A binder for this site on an HD family hydrolase from Enterobacterales faces a problem of mixed chemistry. Aromatic and aliphatic side chains, which favor burial, lie among acidic loops whose charges and backbone groups need water or hydrogen-bond partners.

Target sequence: MSFIQTLSGKKFDYINSTIDDIDIEDIAGALSNICRFAGHLSEFYSVAQHSVMCSQLVAPEFAFEALMHDAAEAYCLDIPAPLKALLPDYRRIETRTDQLIRLKFGLPLDETYLVKYADLTMLATERRDLDIDDGSIWPILEGIPPTDLFEIHPLRPGQAFGLFINRFNELMELRQCAA

Starting minibinder, 94 residues: SEAKEKAEILRRLNSVFNRLFRGYPDAEPAKLMPLLSKLSVEQLQSVLEEAQAALKEVEAETAGMSEEEKKERNAKGPPAFAVLMAKAKELNAQ

The predicted pose of the binder on its target:
């Protein structure tokens, strides 16, 4: 058995799924319930909220990709990088899932470095605003300041869900008008 | 629009960077992006032309190399990254 049943009632098969098995409300629902940093935080902070805030750190032309950059985690969870490095079958499945989502929503299949920079900026901002700054040097963040555009106030899952869906609808409308 | 034109050049730069820095795990092209985002359309086009020329040279130099030979070459680091970083910093200082 290689599938899960999602919130919309669809079956997502990790081996055989197609773009028709992807649903934005399943993505938003799952991401709003997934805590970042494998839950090692003093309070809940979701992938959904992280994704919305990333979308606010790039020019509008890149915002939808930034919103969706972690969408595969709705099916594959937010697995820490050291653990992923030990799990090549997981990485293959995660990559396949990410490619399906990118295909469905018309996103580039390759990493966009502006979005990666926004993601690193959010990591620096999360370190500043959440109880995870241990005073040590984080080499991946060298030269990357946190943003001064906002301070992070963690949202509950239902609030994060609403924020994600509203941002998705806003950016989809902008993409249609810009086409 | 100027914003759409810049985005298009940045997407082309992104494609070139993906190819140019493949196999260089210590390259950090994302750190170029804040410098590039501040540039004018004309300045971005100049950076794109330089990145494309660097890619063409790498592809010509590595044509006919085995994967092992490419690995050995790549262990020396990505010289184009330093050049592109310096150019981006210089253009931003103007």
């Amino acid at each position: 058995m290689s599938f899960i049943q999602t919130l919309s009632g669809k079956k997502f098969d990790y081996i055989n799924s197609t773009i028709d098995d992807i649903d934005i409300e399943d993505i938003a629902g799952a991401l709003s319930n997934i805590c970042r940093f494998a839950g090692h935080l003093s309070e809940f902070y979701s992938v959904a909220q992280h994704s919305v805030m990333c979308s606010q750190l790039v020019a509008p032309e890149f915002a939808f990709e930034a919103l969706m950059h972690d969408a595969a985690e709705a099916y594959c969870l937010d697995i820490p990088a050291p653990l992923k490095a030990l799990l090549p079958d997981y990485r293959r499945i995660e990559t396949r899932t990410d490619q399906l989502i990118r295909l469905k929503f018309g996103l580039p299949l390759d990493e966009t470095y502006l979005v990666k920079y926004a993601d690193l900026t959010m990591l620096a901002t999360e370190r500043r605003d959440l109880d995870i700054d241990d005073g040590s040097i984080w080499p991946i963040l060298e030269g990357i300041p946190p943003t001064d555009l906002f301070e992070i106030h963690p949202l509950r899952p239902g609030q994060a869900f609403g924020l994600f869906i509203n941002r998705f609808n806003e950016l989809m409308e902008l993409r249609q008008c810009a086409a | 629009s100027e914003a759409k034109e810049k985005a298009e050049i940045l997407r082309r730069l992104n494609s070139v960077f993906n190819r140019l820095f493949r196999g260089y795990p210590d390259a950090e092209p994302a750190k170029l992006m804040p410098l590039l985002s501040k540039l004018s359309v004309e300045q971005l086009q100049s950076v794109l032309e330089e990145a494309q020329a660097a890619l063409k040279e790498v592809e010509a130099e590595t044509a006919g190399m085995s994967e092992e030979e490419k690995k050995e070459r790549n262990a020396k680091g990505p010289p184009a990254f330093a050049v592109l970083m310096a150019k981006a910093k210089e253009l931003n200082a103007q």

All structures and outcomes here are model predictions, untested by experiment. Each trial mutates the incumbent, the best design so far. Binder residues discussed are numbered 45 or lower, and target residues 61 or higher.

Binder Leu10, in the first helix, rests against target Phe62 and Leu114, while Asn18 touches Asp110 and hydrogen-bonds to Tyr113 and the Glu111 backbone. Does p.Leu10Asp with p.Asn18Ser confer improved recognition of the target? No, predicted recognition worsens greatly, and no reliable binding pose emerges. Aspartate probably puts charge into a hydrophobic contact, and serine may be too short to reach asparagine's partners.

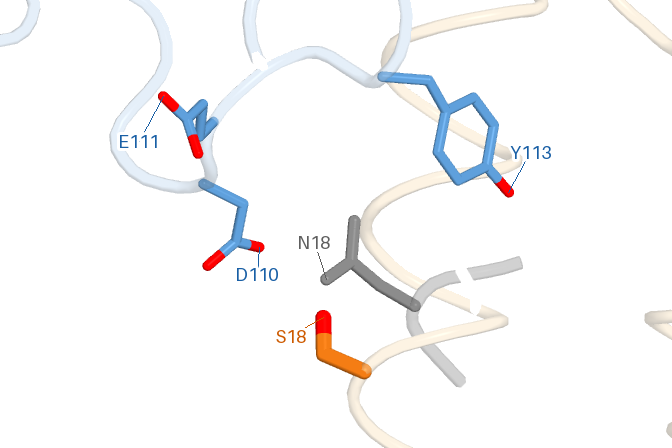
Binder p.Asn18Ser is shown with the old side chain gray, the new one orange, and target Asp110, Glu111 and Tyr113 blue. In every panel, a dashed line is a polar contact in that particular model; the text counts only contacts that most of the models share.

Binder Phe17, like its hydrogen-bonding neighbor Asn18, leans on target Tyr113. Would a variant with p.Phe17His and p.Asn18Tyr be a stronger or a weaker candidate? Much weaker, the model suggests, and its placement is uncertain. Histidine may offer Tyr113 a poorer hydrophobic surface, while tyrosine may crowd the target's loop.

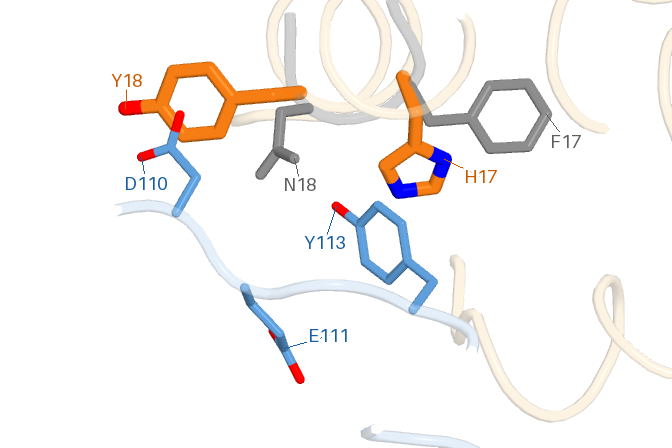
Binder p.Asn18Tyr and p.Phe17His are laid onto the earlier pose beside target Asp110, Glu111 and Tyr113.

Binder Pro29, in the second helix, also touches target Tyr113, whereas Arg12 has no lasting contact. What happens to binding when the binder carries p.Arg12Gln and p.Pro29Lys? Predicted binding deteriorates sharply. Gln12 stays off the interface, Lys29 keeps the Tyr113 contact and adds a hydrogen bond to it, and binder Arg11 loses its packing against Phe62. The new bond may not repay the cost of partly burying a charge.

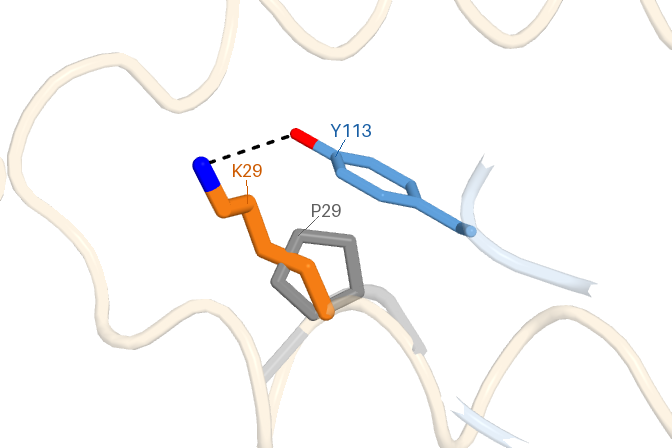
Binder p.Pro29Lys is shown with target Tyr113.

Binder Ala30 nestles among target Tyr113, Lys116 and Tyr117, and Met33 lies against Tyr113 and Leu114. Does a variant with p.Ala30Leu and p.Met33Gly retain less affinity than the incumbent? Yes, it is predicted to retain far less, with no dependable pose. Glycine removes a hydrophobic side chain and may destabilize the helix, though leucine's shape could also contribute.

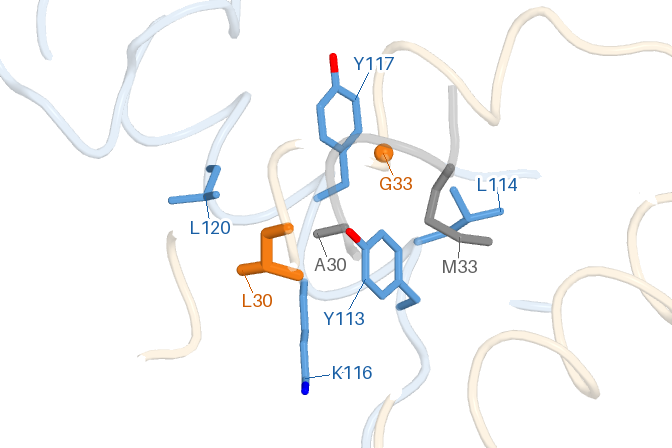
Binder p.Ala30Leu and p.Met33Gly appear with target Tyr113, Leu114, Lys116, Tyr117 and Leu120.

Binder Ala7 sits against target Glu61 and Phe62, while Lys31 touches Ile144 and hydrogen-bonds to the Glu142 backbone. In the computational model, do p.Ala7Thr and p.Lys31Met tighten or loosen the complex? They loosen it severely, leaving no trustworthy contacts to inspect. Threonine may fit poorly in alanine's space, although its effect cannot be separated from methionine's.

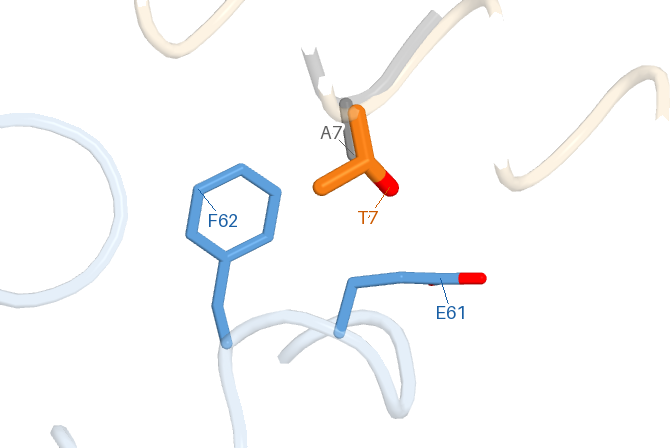
Binder p.Ala7Thr is laid onto the earlier pose beside target Glu61 and Phe62.

Binder Asn14 hydrogen-bonds to the target backbone at Glu111 and Tyr113, and Asn18 bonds to the same two residues. Does p.Asn14Lys with p.Asn18Leu improve recognition? No, predicted recognition is far worse, and the model finds no convincing placement. Lysine is probably too long for these backbone bonds, and leucine's side chain cannot form any.

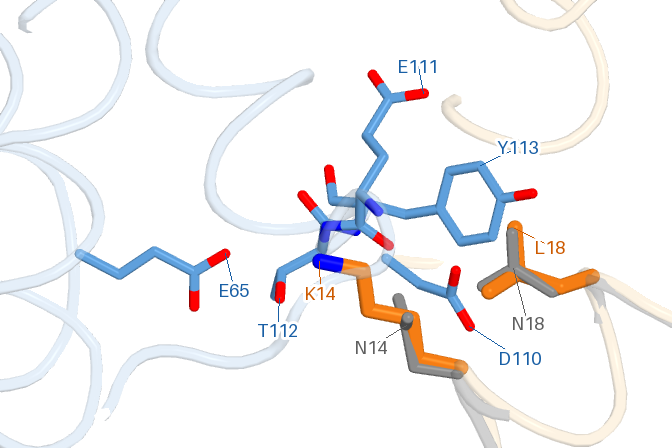
Binder p.Asn14Lys and p.Asn18Leu are laid onto the earlier pose beside target Asp110, Glu111, Thr112 and Tyr113.

Binder Asn18 engages target Asp110, Glu111 and Tyr113, while Gln45, in the third helix, has no regular target partner. Would p.Asn18His with p.Gln45Glu make a stronger or a weaker candidate? Stronger, the model predicts, and both mutations are carried forward. His18 keeps asparagine's packing partners and hydrogen bonds, Glu45 stays off the interface, and binder Asn14 and Ala30 lose packing against Tyr113. Histidine's compact polar ring may suit the loop, but the contacts do not clearly explain the gain.

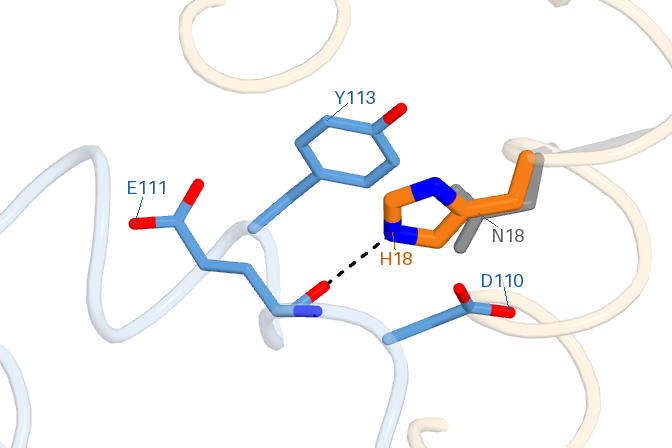
Binder p.Asn18His is shown with target Asp110, Glu111 and Tyr113.

Binder Pro29 meets target Tyr113, and Met33 now spans Tyr113, Leu114 and Tyr117. What happens to binding with p.Pro29Glu and p.Met33Val? It is predicted to deteriorate greatly, and the pose becomes uncertain. Glutamate may be costly to bury against the aromatic ring, and valine probably lacks methionine's reach.

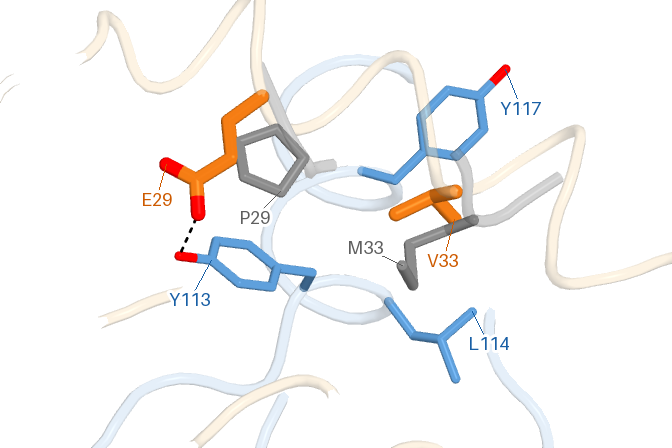
Binder p.Met33Val and p.Pro29Glu appear with target Tyr113, Leu114 and Tyr117.

Binder Pro29 still rests on target Tyr113, while Arg22, in a loop, makes no persistent contact. Does a variant with p.Arg22Gln and p.Pro29Leu retain less affinity than the incumbent? No, it is predicted to hold more, and it becomes the incumbent. Gln22 stays clear of the target, and Leu29 keeps the Tyr113 contact. Binder Asp26 now touches that ring too, although it also nears the like-charged Glu111. Uncharged leucine plausibly suits the ring better than lysine or glutamate, but Gln22 may share the credit.

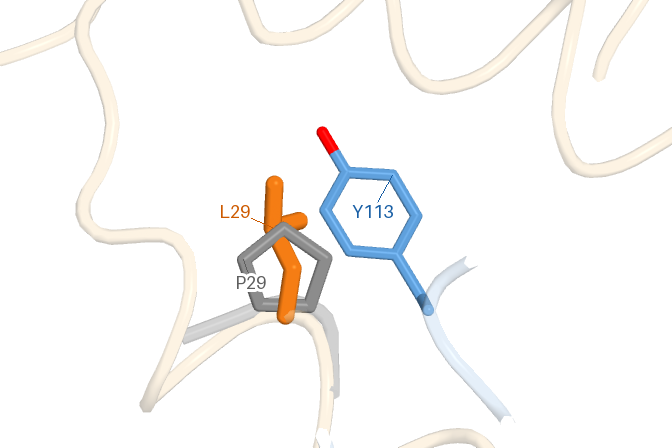
Binder p.Pro29Leu is shown with target Tyr113.

Binder Ala7 adjoins target Glu61 and Phe62, and Lys31 reaches Glu142 and Ile144. In the model, do p.Ala7Met and p.Lys31Tyr tighten or loosen the complex? They loosen it greatly. Both new residues keep the old contacts, and Tyr31 adds a hydrogen bond to the Ile140 backbone, but binder Leu10 loses Phe62. Bulk at position 7 may wedge the first helix away.

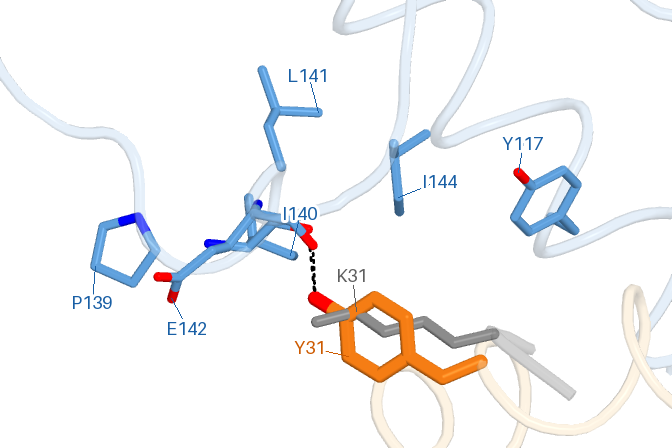
Binder p.Lys31Tyr appears with target Tyr117 and the stretch around Ile140, Glu142 and Ile144.

With binder Ala7 and Lys31 holding those same partners, does p.Ala7Ile with p.Lys31Met improve recognition? No, predicted recognition worsens. Ile7 still touches target Glu61 and Phe62, while Met31 lies against Gly143 and Ile144 without the Glu142 bond. Binder Leu10 again loses Phe62, which suggests crowding at position 7.

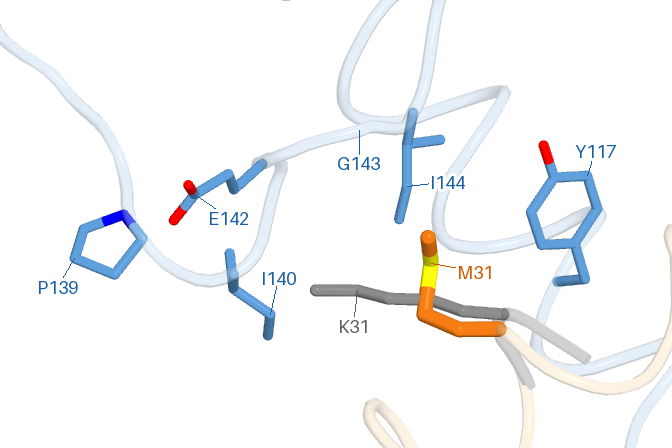
Binder p.Lys31Met appears with target Tyr117 and the stretch around Glu142, Gly143 and Ile144.

Binder Ala3 only grazes target Glu61, whereas Asn14 touches Thr112 and bonds to the backbone on either side. Would p.Ala3Lys with p.Asn14Phe make a stronger or a weaker candidate? Far weaker, by prediction, with no credible pose. Phenylalanine is the likelier cause, since its large ring cannot replace asparagine's hydrogen bonds.

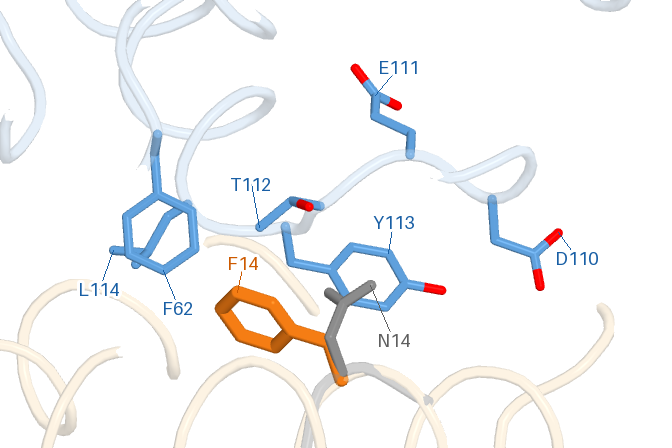
Binder p.Asn14Phe is laid onto the earlier pose beside target Phe62 and Asp110 through Leu114.

Binder Ala7 contacts target Glu61 and Phe62, and Ala30 contacts Lys116 and Tyr117. What happens to binding with p.Ala7Ser and p.Ala30Ile? Predicted binding stays about level, so the incumbent remains. Ser7 adds a hydrogen bond to Glu61, and Ile30 trades Lys116 for Leu120. Binder Met33 gains Tyr117, Asp26 exchanges its Tyr113 contact for a salt bridge to Lys116, and Lys31 loses both its partners. The gains and losses may cancel.

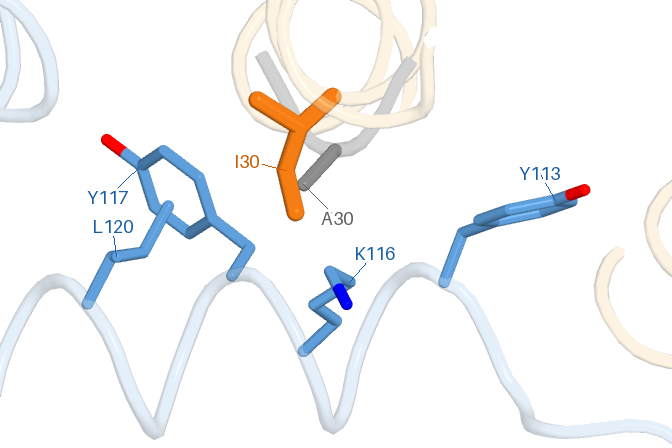
Binder p.Ala30Ile is shown with target Tyr113, Lys116, Tyr117 and Leu120.

Binder Pro34 lies against target Tyr117, while Val16 has no consistent target contact. Does a variant with p.Val16Ile and p.Pro34Phe retain less affinity than the incumbent? No, it is predicted to hold more, and both mutations are kept. Ile16 stays off the interface, Phe34 rests on Tyr117, and binder Ser37 newly touches Leu114. Aromatic packing or a more regular helix without proline may help, though Ile16 could contribute indirectly.

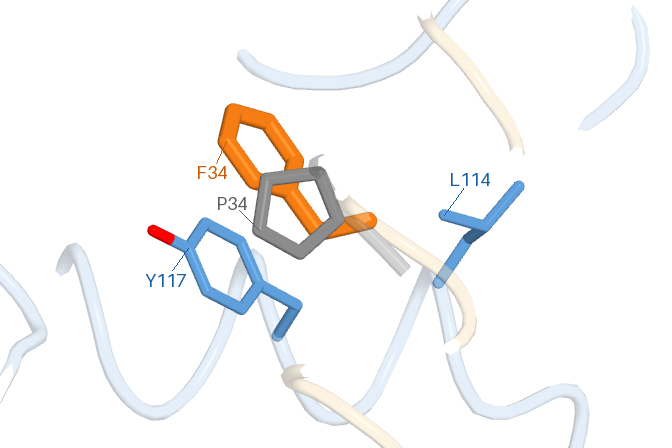
Binder p.Pro34Phe is shown with target Leu114 and Tyr117.

Binder Lys31 bonds to the target's Glu142 backbone and touches Ile144, while Phe34 meets Tyr117. In the model, do p.Lys31Leu and p.Phe34Arg tighten or loosen the complex? Neither; modelled binding is about the same, and the incumbent stands. Leu31 keeps only Ile144, and Arg34 keeps Tyr117. The backbone bond may be dispensable, and arginine's long, flat-ended side chain may substitute for a ring.

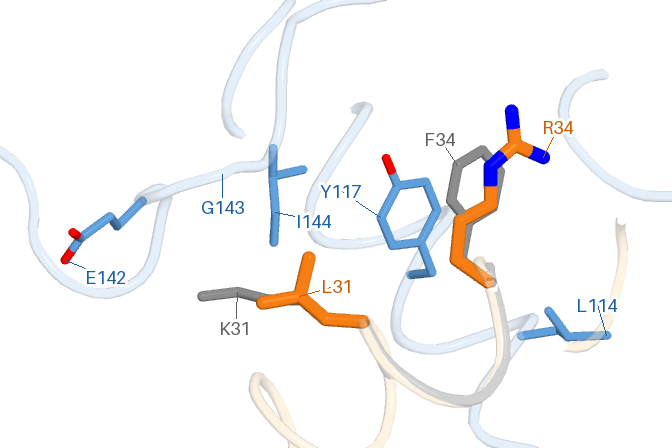
Binder p.Lys31Leu and p.Phe34Arg appear with target Leu114, Tyr117, Glu142, Gly143 and Ile144.

The best design carries p.Val16Ile, p.Asn18His, p.Arg22Gln, p.Pro29Leu, p.Pro34Phe and p.Gln45Glu, and is predicted to bind far better than the starting minibinder.

Final sequence: SEAKEKAEILRRLNSIFHRLFQGYPDAELAKLMFLLSKLSVEQLESVLEEAQAALKEVEAETAGMSEEEKKERNAKGPPAFAVLMAKAKELNAQ

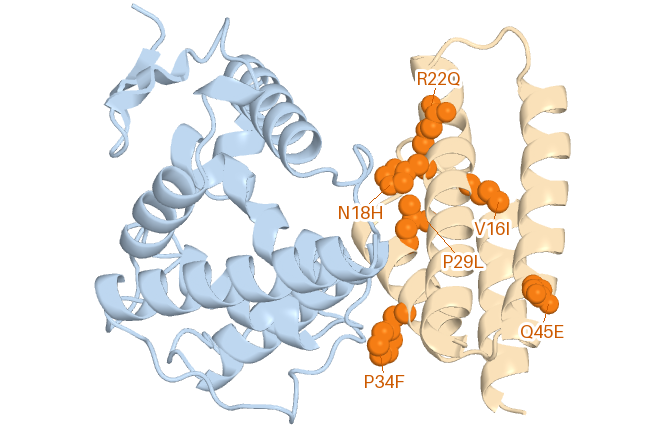
The final complex shows the target in pale blue and the binder in pale orange, with side chains that differ from the start as orange spheres.

The predictions favor a binder that surrounds target Tyr113 with hydrophobic side chains, here Phe17, Leu29 and Met33, and meets the adjacent backbone with compact hydrogen-bonding ones, Asn14 and His18. Beside target Glu61 and Phe62, they favor a small residue at binder position 7, alongside Leu10 and Arg11. Target Tyr117 appears to welcome a broad side chain at position 34, either phenylalanine or arginine, while positions 30 and 31 allow some variation. Because every mutation comes paired with another, each preference is an inference. On that basis, the changes to avoid are charge at 10 or 29, bulk at 7, shortening at 33, and loss of the hydrogen bonds at 14 and 18.